Biochemist: The target is an archaeal DUF1805 domain-containing protein, and the site is a stretch of strands and a connecting loop near its N terminus. The binder is an antibody Fv.

Target: MIQIENLSVEGEIYTGIKIDTKPAPIVLITGKKGFLMCGYLNMEAADKTGASAVSISGVNTFDDLLNKDVVKISAKARESGVKEGMKGREALRFL

Starting design: VH: QVQLVESGGGLVQPGGSLRLSCAASGFTLSDSATSWVRQAPGKGLEWVSAISGSSGRIYYADSVKGRFTISRDNSKNTLYLQMNSLRAEDTAVYYCARLDDRRIYSNAFAVWGQGTLVTVSS VL: QSALTQPASVSGSPGQSITISCTGTSSDIGGYNFVSWYQQHPGKAPKLMIYGVSKRPSGVSNRFSGSKSGNTASLTISGLQAGDEADYYCSSAVGSNAAQVFGTGTKVEIK

Computed backbone of the complex, before any changes:
């Protein structure tokens, strides 16, 4: 199952993608210039490609991505202002 | 107890200026998107302008772009609409409205003010 | 940009059902699941009746239901009552931002 949704966060519209992989789904939200993703995100690859990306662990839903703490941050995302401990929704405005 | 109260409407001549205010109580303006929506006498609703939540991104309808300026004073929890170069077709009741997106599937105006009338006439 | 298209009026008898259409484009109704419906009585501010195409806010009667197909959204009012006589507006998100577009409005008459 692949789920593609329009998400409204503080009046801005983003795209969420969830793929029902086992044992945990792949879940991500695209930002304006970057993205939030579940713990499957390879941050070394994100840095190598210059991606503005953020990883959040222990997520199964789009709400989990938005409401849990950022744990890994790409160099580009850090330059934009993202910091560890931000909620995903707070980080999203920099992405 | 969530409330929006508009003020600043009145009679103004074509080409004139007017500043509308929308005082919010019971919530923090920067937590959600807020819009100005107008309704000409006997006509339908028309979206005018919006400012997003904490990111503060600003959007205008083409009909007002370059003439109207939306702004927000977070210390006063108040939304503003500066209207310049007013035209007869700008005559309307102006509402402010809060976009409720507490659920990521909402994106709708759940809270409205009572409106303030702007009349542009010679 | 152009308003979403609604019929100017729809009428029904007490207890019957009516449906109001709202037609847009792939850039608004067709592109997003952010369709809302508002009821407006004379001299009053609009009241949110339906959001997210088909969802009801707390306190809104289940006589009100929403749906969409392609670029057309619909509001159905079942069990018509005198208090349902009002103007009804649809609205949709447009683009990937806080901009909205409203429908032209429909006057519901009870006969």

How do they meet?

Structural biologist: The structures and outcomes here are all computed, from evaluating predicted interfaces, and none is measured. H: and L: mark the heavy and light chains, target residues have no prefix, and numbering is sequential along each chain. The Fv initially covers E5 through I13 and reaches K32 and R93. Each mutant is built on, and compared with, the best design so far, called the reference.

Biochemist: What happens with H:D101T and L:A98F?

Structural biologist: H:D101, in CDR-H3, rests against S8 and E10 and hydrogen-bonds to the backbone of E10 and G11. L:A98, in CDR-L3, pairs backbones with G11. The mutant scores below the reference and cannot be placed reliably. Threonine may be a poor substitute for a carboxylate accepting backbone hydrogen bonds.

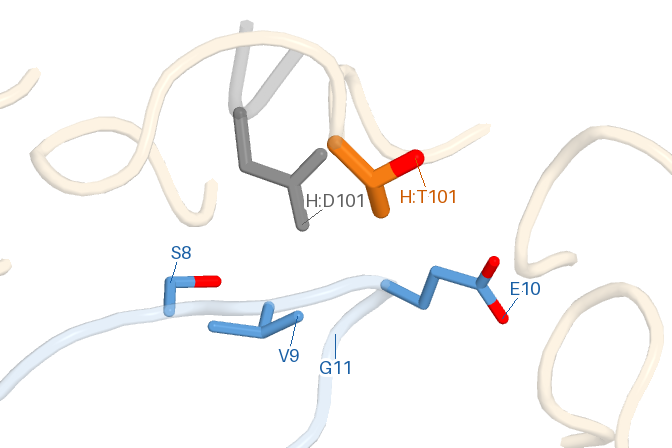
H:D101T near S8, V9, E10 and G11, with the old side chain gray, the new one orange and target residues blue. These views use one predicted model apiece and draw its polar contacts as dashes; the text goes by what most predictions agree on, which may be fewer bonds.

Biochemist: And H:D101L with L:A98T?

Structural biologist: The same contacts with S8, E10 and G11 are at stake. The modelled interface deteriorates, leaving the pose uncertain. Leucine's side chain cannot hydrogen-bond, which may contribute.

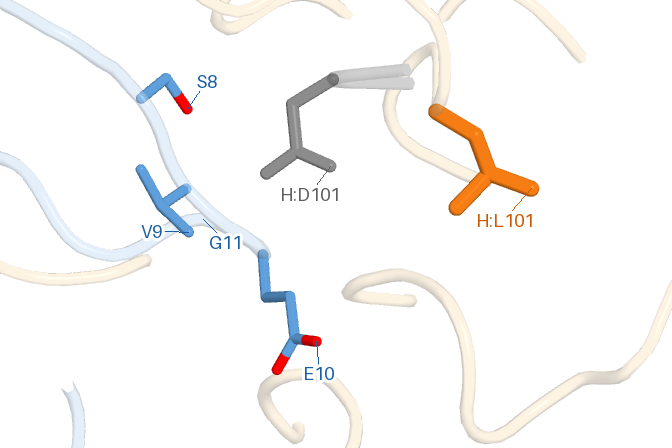
H:D101L beside target residues S8 through G11.

Biochemist: What about H:A33H, L:F34Y and L:S96N?

Structural biologist: H:A33, in CDR-H1, grazes E10 and G11. L:F34, in CDR-L1, lies against N6, L7, S8 and I13, and the L:S96 backbone bonds to K32. This mutant scores far below the reference. Without a trustworthy pose, crowding by histidine or the added hydroxyl is only a guess.

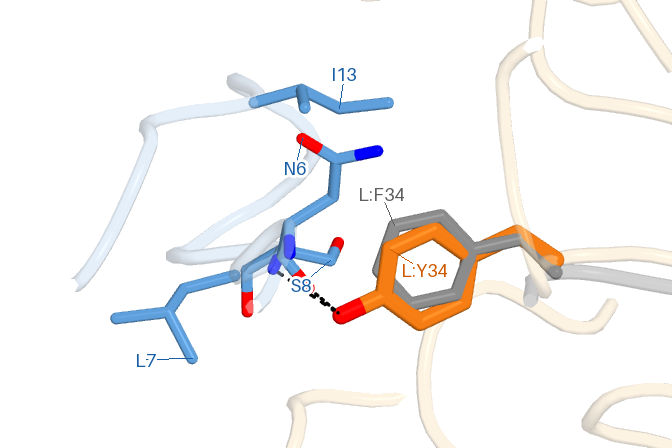
L:F34Y with N6, L7, S8 and I13.

Biochemist: How do H:I104T, H:Y105I and L:A93Y fare?

Structural biologist: H:I104 touches L7 and pairs backbones with S8, H:Y105 covers E5 and L7, and L:A93 just reaches I13. The combination scores below the reference, with no dependable placement. Losing the aromatic cover or forcing tyrosine beside I13 could each be responsible.

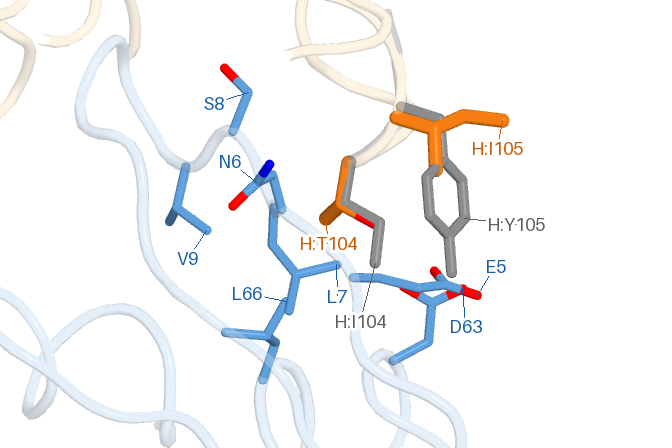
H:I104T and H:Y105I near E5 through V9, D63 and L66.

Biochemist: What do H:D101H and H:N107D do?

Structural biologist: H:D101 holds the loop backbone, while H:N107, also in CDR-H3, touches and hydrogen-bonds to S8. The modelled interface deteriorates sharply, and its geometry is unresolved. Histidine may fit the loop poorly, and a carboxylate elsewhere need not replace the lost one.

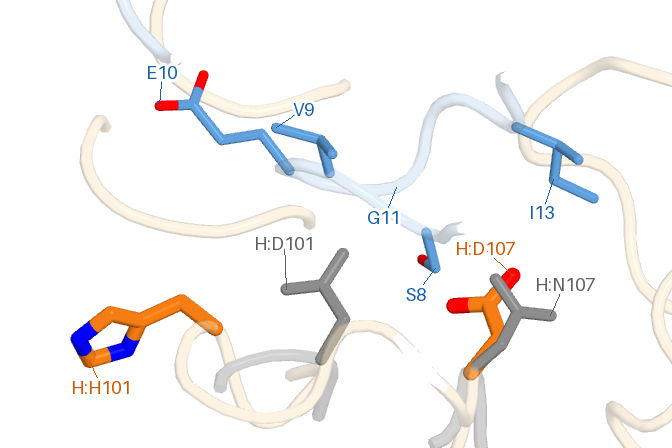
H:D101H and H:N107D with S8 through G11 and I13.

Biochemist: And H:A33K with H:S52Y?

Structural biologist: H:A33 sits at the edge of E10 and G11, and H:S52, in CDR-H2, hydrogen-bonds to E12. The pair scores far below the reference. No reliable structure explains why, but adding positive charge near the glutamates is evidently no guarantee.

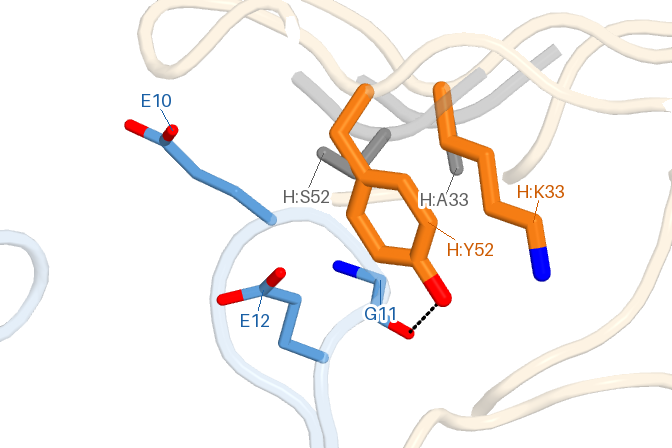
H:S52Y and H:A33K beside E10, G11 and E12.

Biochemist: What comes of H:D31L, H:D101Q and L:N97L?

Structural biologist: H:D31 brushes E10, L:N97 brushes G11 through I13, and H:D101 makes its backbone bonds. The modelled interface deteriorates greatly, with no clear pose. I suspect H:D101Q, since it replaces the most engaged residue, but its effect isn't isolated.

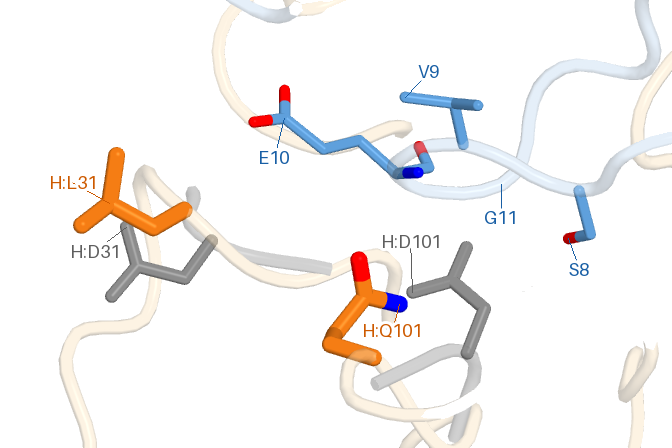
H:D101Q and H:D31L near S8 through G11.

Biochemist: How about H:Y59G and H:N107S?

Structural biologist: H:Y59, in CDR-H2, touches and hydrogen-bonds to E12, and H:N107 does likewise with S8. This mutant scores far below the reference. Its contacts are uncertain, though both smaller residues plausibly fall short of those partners.

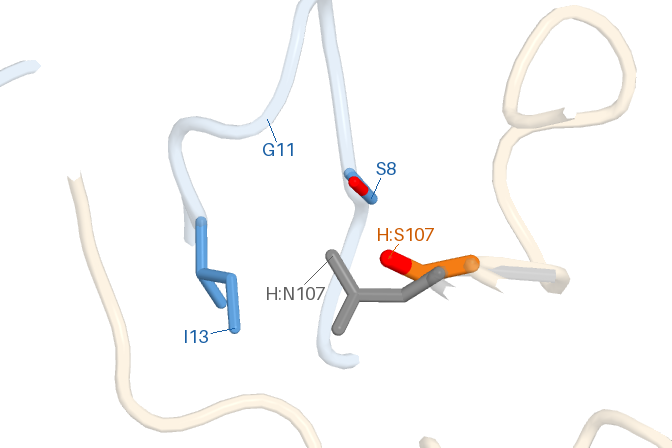
H:N107S with S8, G11 and I13.

Biochemist: What happens with H:S52R, H:S54G and H:N107R?

Structural biologist: The old residues hydrogen-bond to the target: H:S52 to E12, H:S54 to E10 and R93, and H:N107 to S8. The modelled interface improves, and this mutant becomes the reference.

H:R52 forms salt bridges with E10 and E12 and a hydrogen bond with Y14, although it approaches the positive R93. H:G54 keeps only faint contact. H:R107 retains the S8 bond, lies against I13 and bonds to the G11 backbone. Elsewhere, H:R57 gains a salt bridge with E12, and H:D101 a bond to the V9 backbone. Arginine's reach and charge probably suit this acidic loop, though the mutations share the credit.

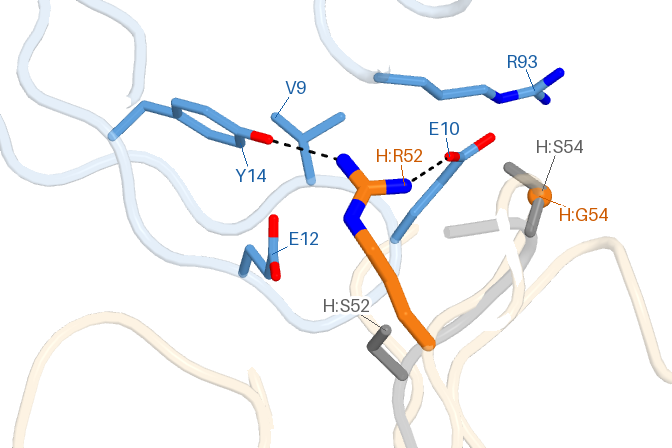
H:S52R and H:S54G among V9, E10, E12, Y14 and R93.

Biochemist: And H:R57N with H:R107K?

Structural biologist: H:R57 has that E12 salt bridge, and H:R107 engages S8, G11 and I13. The mutant scores below the reference. H:N57 offers E12 a neutral hydrogen bond, while H:K107 keeps the packing and the G11 bond but loses the S8 bond. The bonds from H:G53 to the E10 backbone and from H:D101 to S8 also go. These losses seem to outweigh the relief of H:R52 no longer being near R93.

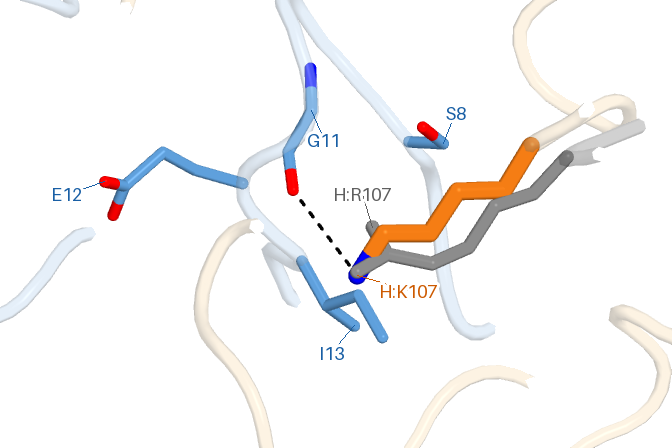
H:R107K beside S8, G11, E12 and I13.

Biochemist: What do H:Y59F and L:F34E do?

Structural biologist: H:Y59 bonds to E12, and L:F34 covers N6, L7, S8 and I13. The modelled interface deteriorates severely, and no pose is convincing. Removing the hydroxyl and putting a charge against a partly nonpolar patch are both plausible costs.

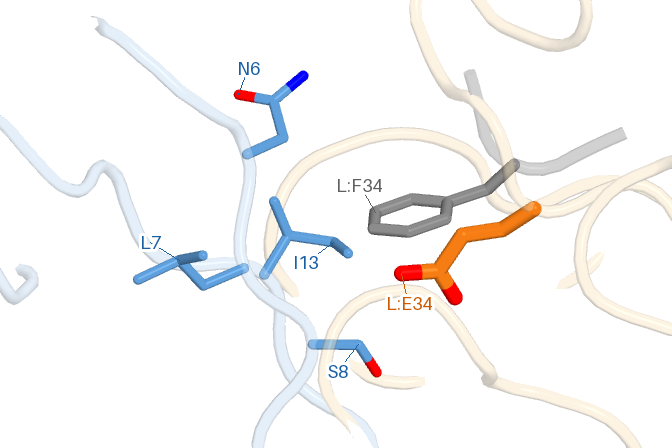
L:F34E near N6, L7, S8 and I13.

Biochemist: How do H:D31E, L:Y32H and L:F34L fare?

Structural biologist: H:D31 hardly meets E10, while L:Y32 lies on N6 and I13, sharing that patch with L:F34. The result is far below the reference. The new contacts can't be trusted, but the strands may favor broad aromatic rings over these smaller replacements.

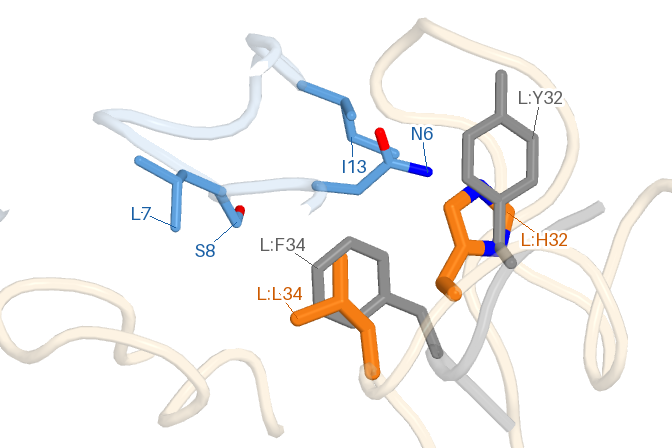
L:F34L and L:Y32H with N6, L7, S8 and I13.

Biochemist: What about H:R57Y and H:L99T?

Structural biologist: H:R57 pairs with E12, and H:L99, in CDR-H3, skims G11. This mutant scores far below the reference and has no settled pose. As with asparagine at H:57, losing the salt bridge may matter.

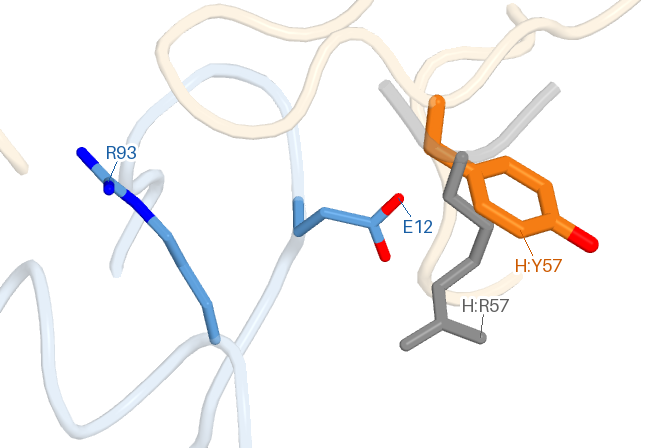
H:R57Y beside E12 and R93.

Biochemist: And L:S96N with L:A98P?

Structural biologist: In the reference, L:S96 pairs backbones with I13 and hydrogen-bonds to K32, while L:A98 touches G11 and bonds to its backbone. The mutant scores above the reference, so both mutations carry forward.

L:N96 keeps the I13 backbone bond and adds packing there, giving up K32. L:P98 still touches G11, but the hydrogen bond goes, as expected without a backbone NH. H:Y105 gains contact with F62. Added packing and a stiffer CDR-L3 may outweigh the lost bonds. L:S96N also appears in the poorly scoring mutant with H:A33H and L:F34Y, so a group's result needn't describe each member.

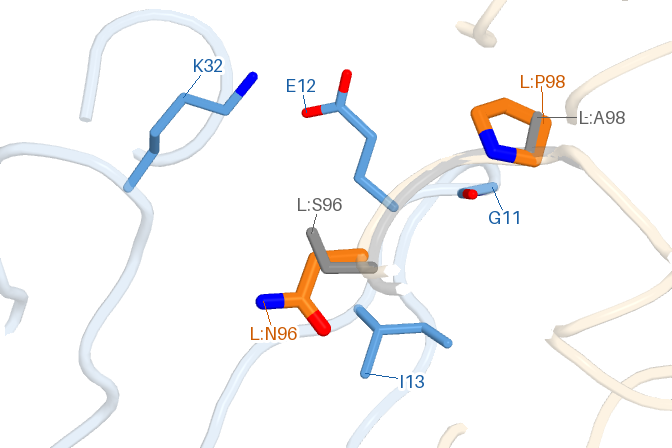
L:S96N and L:A98P near G11, E12, I13 and K32.

Biochemist: What comes of H:G54S and L:N96A?

Structural biologist: H:G54 has only glancing contact with E10 and R93, and L:N96 holds I13. The modelled interface deteriorates steeply, leaving placement in doubt. Alanine may lose the I13 packing, and the restored serine may sit awkwardly now that H:R52 is nearby.

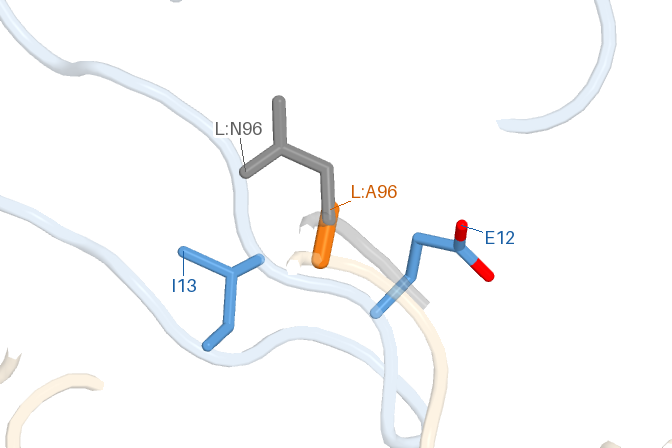
L:N96A with E12 and I13.

Biochemist: How about H:Y59W and L:F34Q?

Structural biologist: H:Y59 supplies its E12 hydrogen bond, and L:F34 spans N6, L7, S8 and I13. The pair scores far below the reference. H:W59 touches E12 without bonding, and L:Q34 bonds to the N6 backbone and keeps I13 but loses L7 and S8.

New hydrogen bonds link H:D100 to E10, H:R102 to R89 and H:Y105 to S8, all involving backbone. However, H:G53 loses its E10 bond and H:D101 its hold on S8. The rearranged bonds apparently cannot replace the original fit.

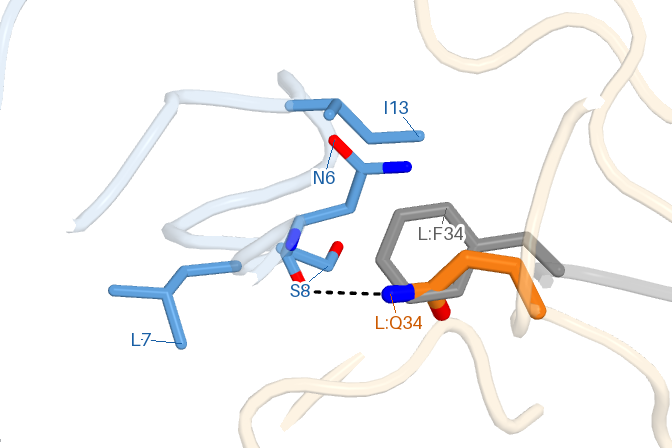
L:F34Q beside N6, L7, S8 and I13.

Biochemist: What happens with H:I104T and L:A93P?

Structural biologist: H:I104 now lies against L7 and L66 and pairs backbones with S8, while L:A93 only grazes I13. The modelled interface improves, making this the reference.

H:T104 trades those contacts for packing and a hydrogen bond with D63, in a helix, and L:P93 settles against I13. H:Y105 gains a bond to Q3, though H:R57 comes near the positive K32. Threonine's hydroxyl may suit D63 while compact proline fills space by I13. The earlier mutant containing H:I104T may suffer from its accompanying mutations or its different background.

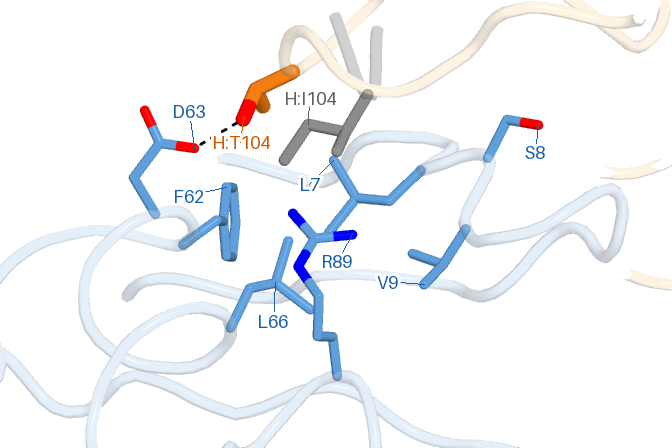
H:I104T among L7, S8, F62, D63 and L66.

Biochemist: And H:D101E with L:P93S?

Structural biologist: H:D101 hydrogen-bonds to S8 and the backbone of V9, E10 and G11, and L:P93 rests on I13. This mutant scores far below the reference, without a credible pose. Glutamate preserves the charge, so length may matter, but removing proline could also contribute.

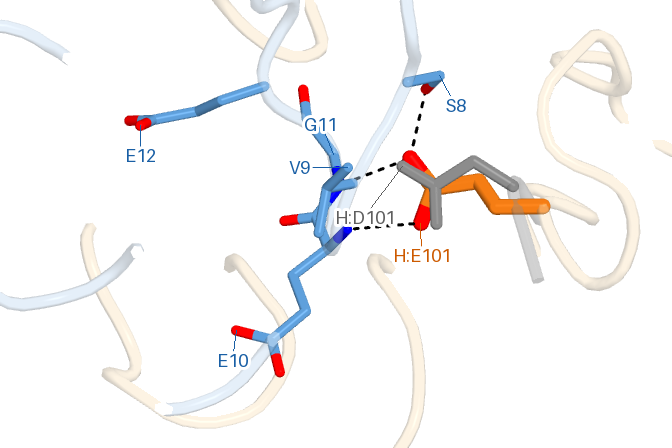
H:D101E near S8 through E12.

Biochemist: Which design is best overall?

Structural biologist: The one carrying H:S52R, H:S54G, H:I104T, H:N107R, L:A93P, L:S96N and L:A98P. It scores far above the start and its interface is confidently predicted, though real binding is unknown.

Final design: VH: QVQLVESGGGLVQPGGSLRLSCAASGFTLSDSATSWVRQAPGKGLEWVSAIRGGSGRIYYADSVKGRFTISRDNSKNTLYLQMNSLRAEDTAVYYCARLDDRRTYSRAFAVWGQGTLVTVSS VL: QSALTQPASVSGSPGQSITISCTGTSSDIGGYNFVSWYQQHPGKAPKLMIYGVSKRPSGVSNRFSGSKSGNTASLTISGLQAGDEADYYCSSPVGNNPAQVFGTGTKVEIK

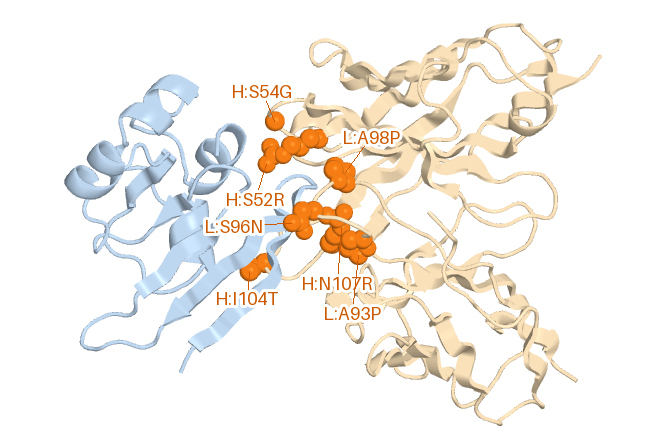
The whole final complex, with the target pale blue, the binder pale orange and side chains that differ from the start as orange spheres.

Biochemist: So what does this target want from a binder?

Structural biologist: The predictions favor a polar grip on the acidic loop and its flanks. That means a short carboxylate at H:101 for the backbone, arginine at H:52 for E10 and E12, and arginine at H:57 plus a tyrosine hydroxyl at H:59 for E12. Arginine at H:107 links S8, G11 and I13.

Along the strands, they favor aromatic rings at L:32, L:34 and H:105, with L:P93 and L:N96 against I13 and L:P98 against G11. Glycine at H:54 accompanies H:R52, and a small hydroxyl side chain at H:104 reaches D63.

They disfavor mutants that replace H:D101 or L:F34, even conservatively, remove the H:Y59 hydroxyl or the H:R57 charge, or enlarge H:A33. Since the mutations always come in groups, these preferences are best supported in combination.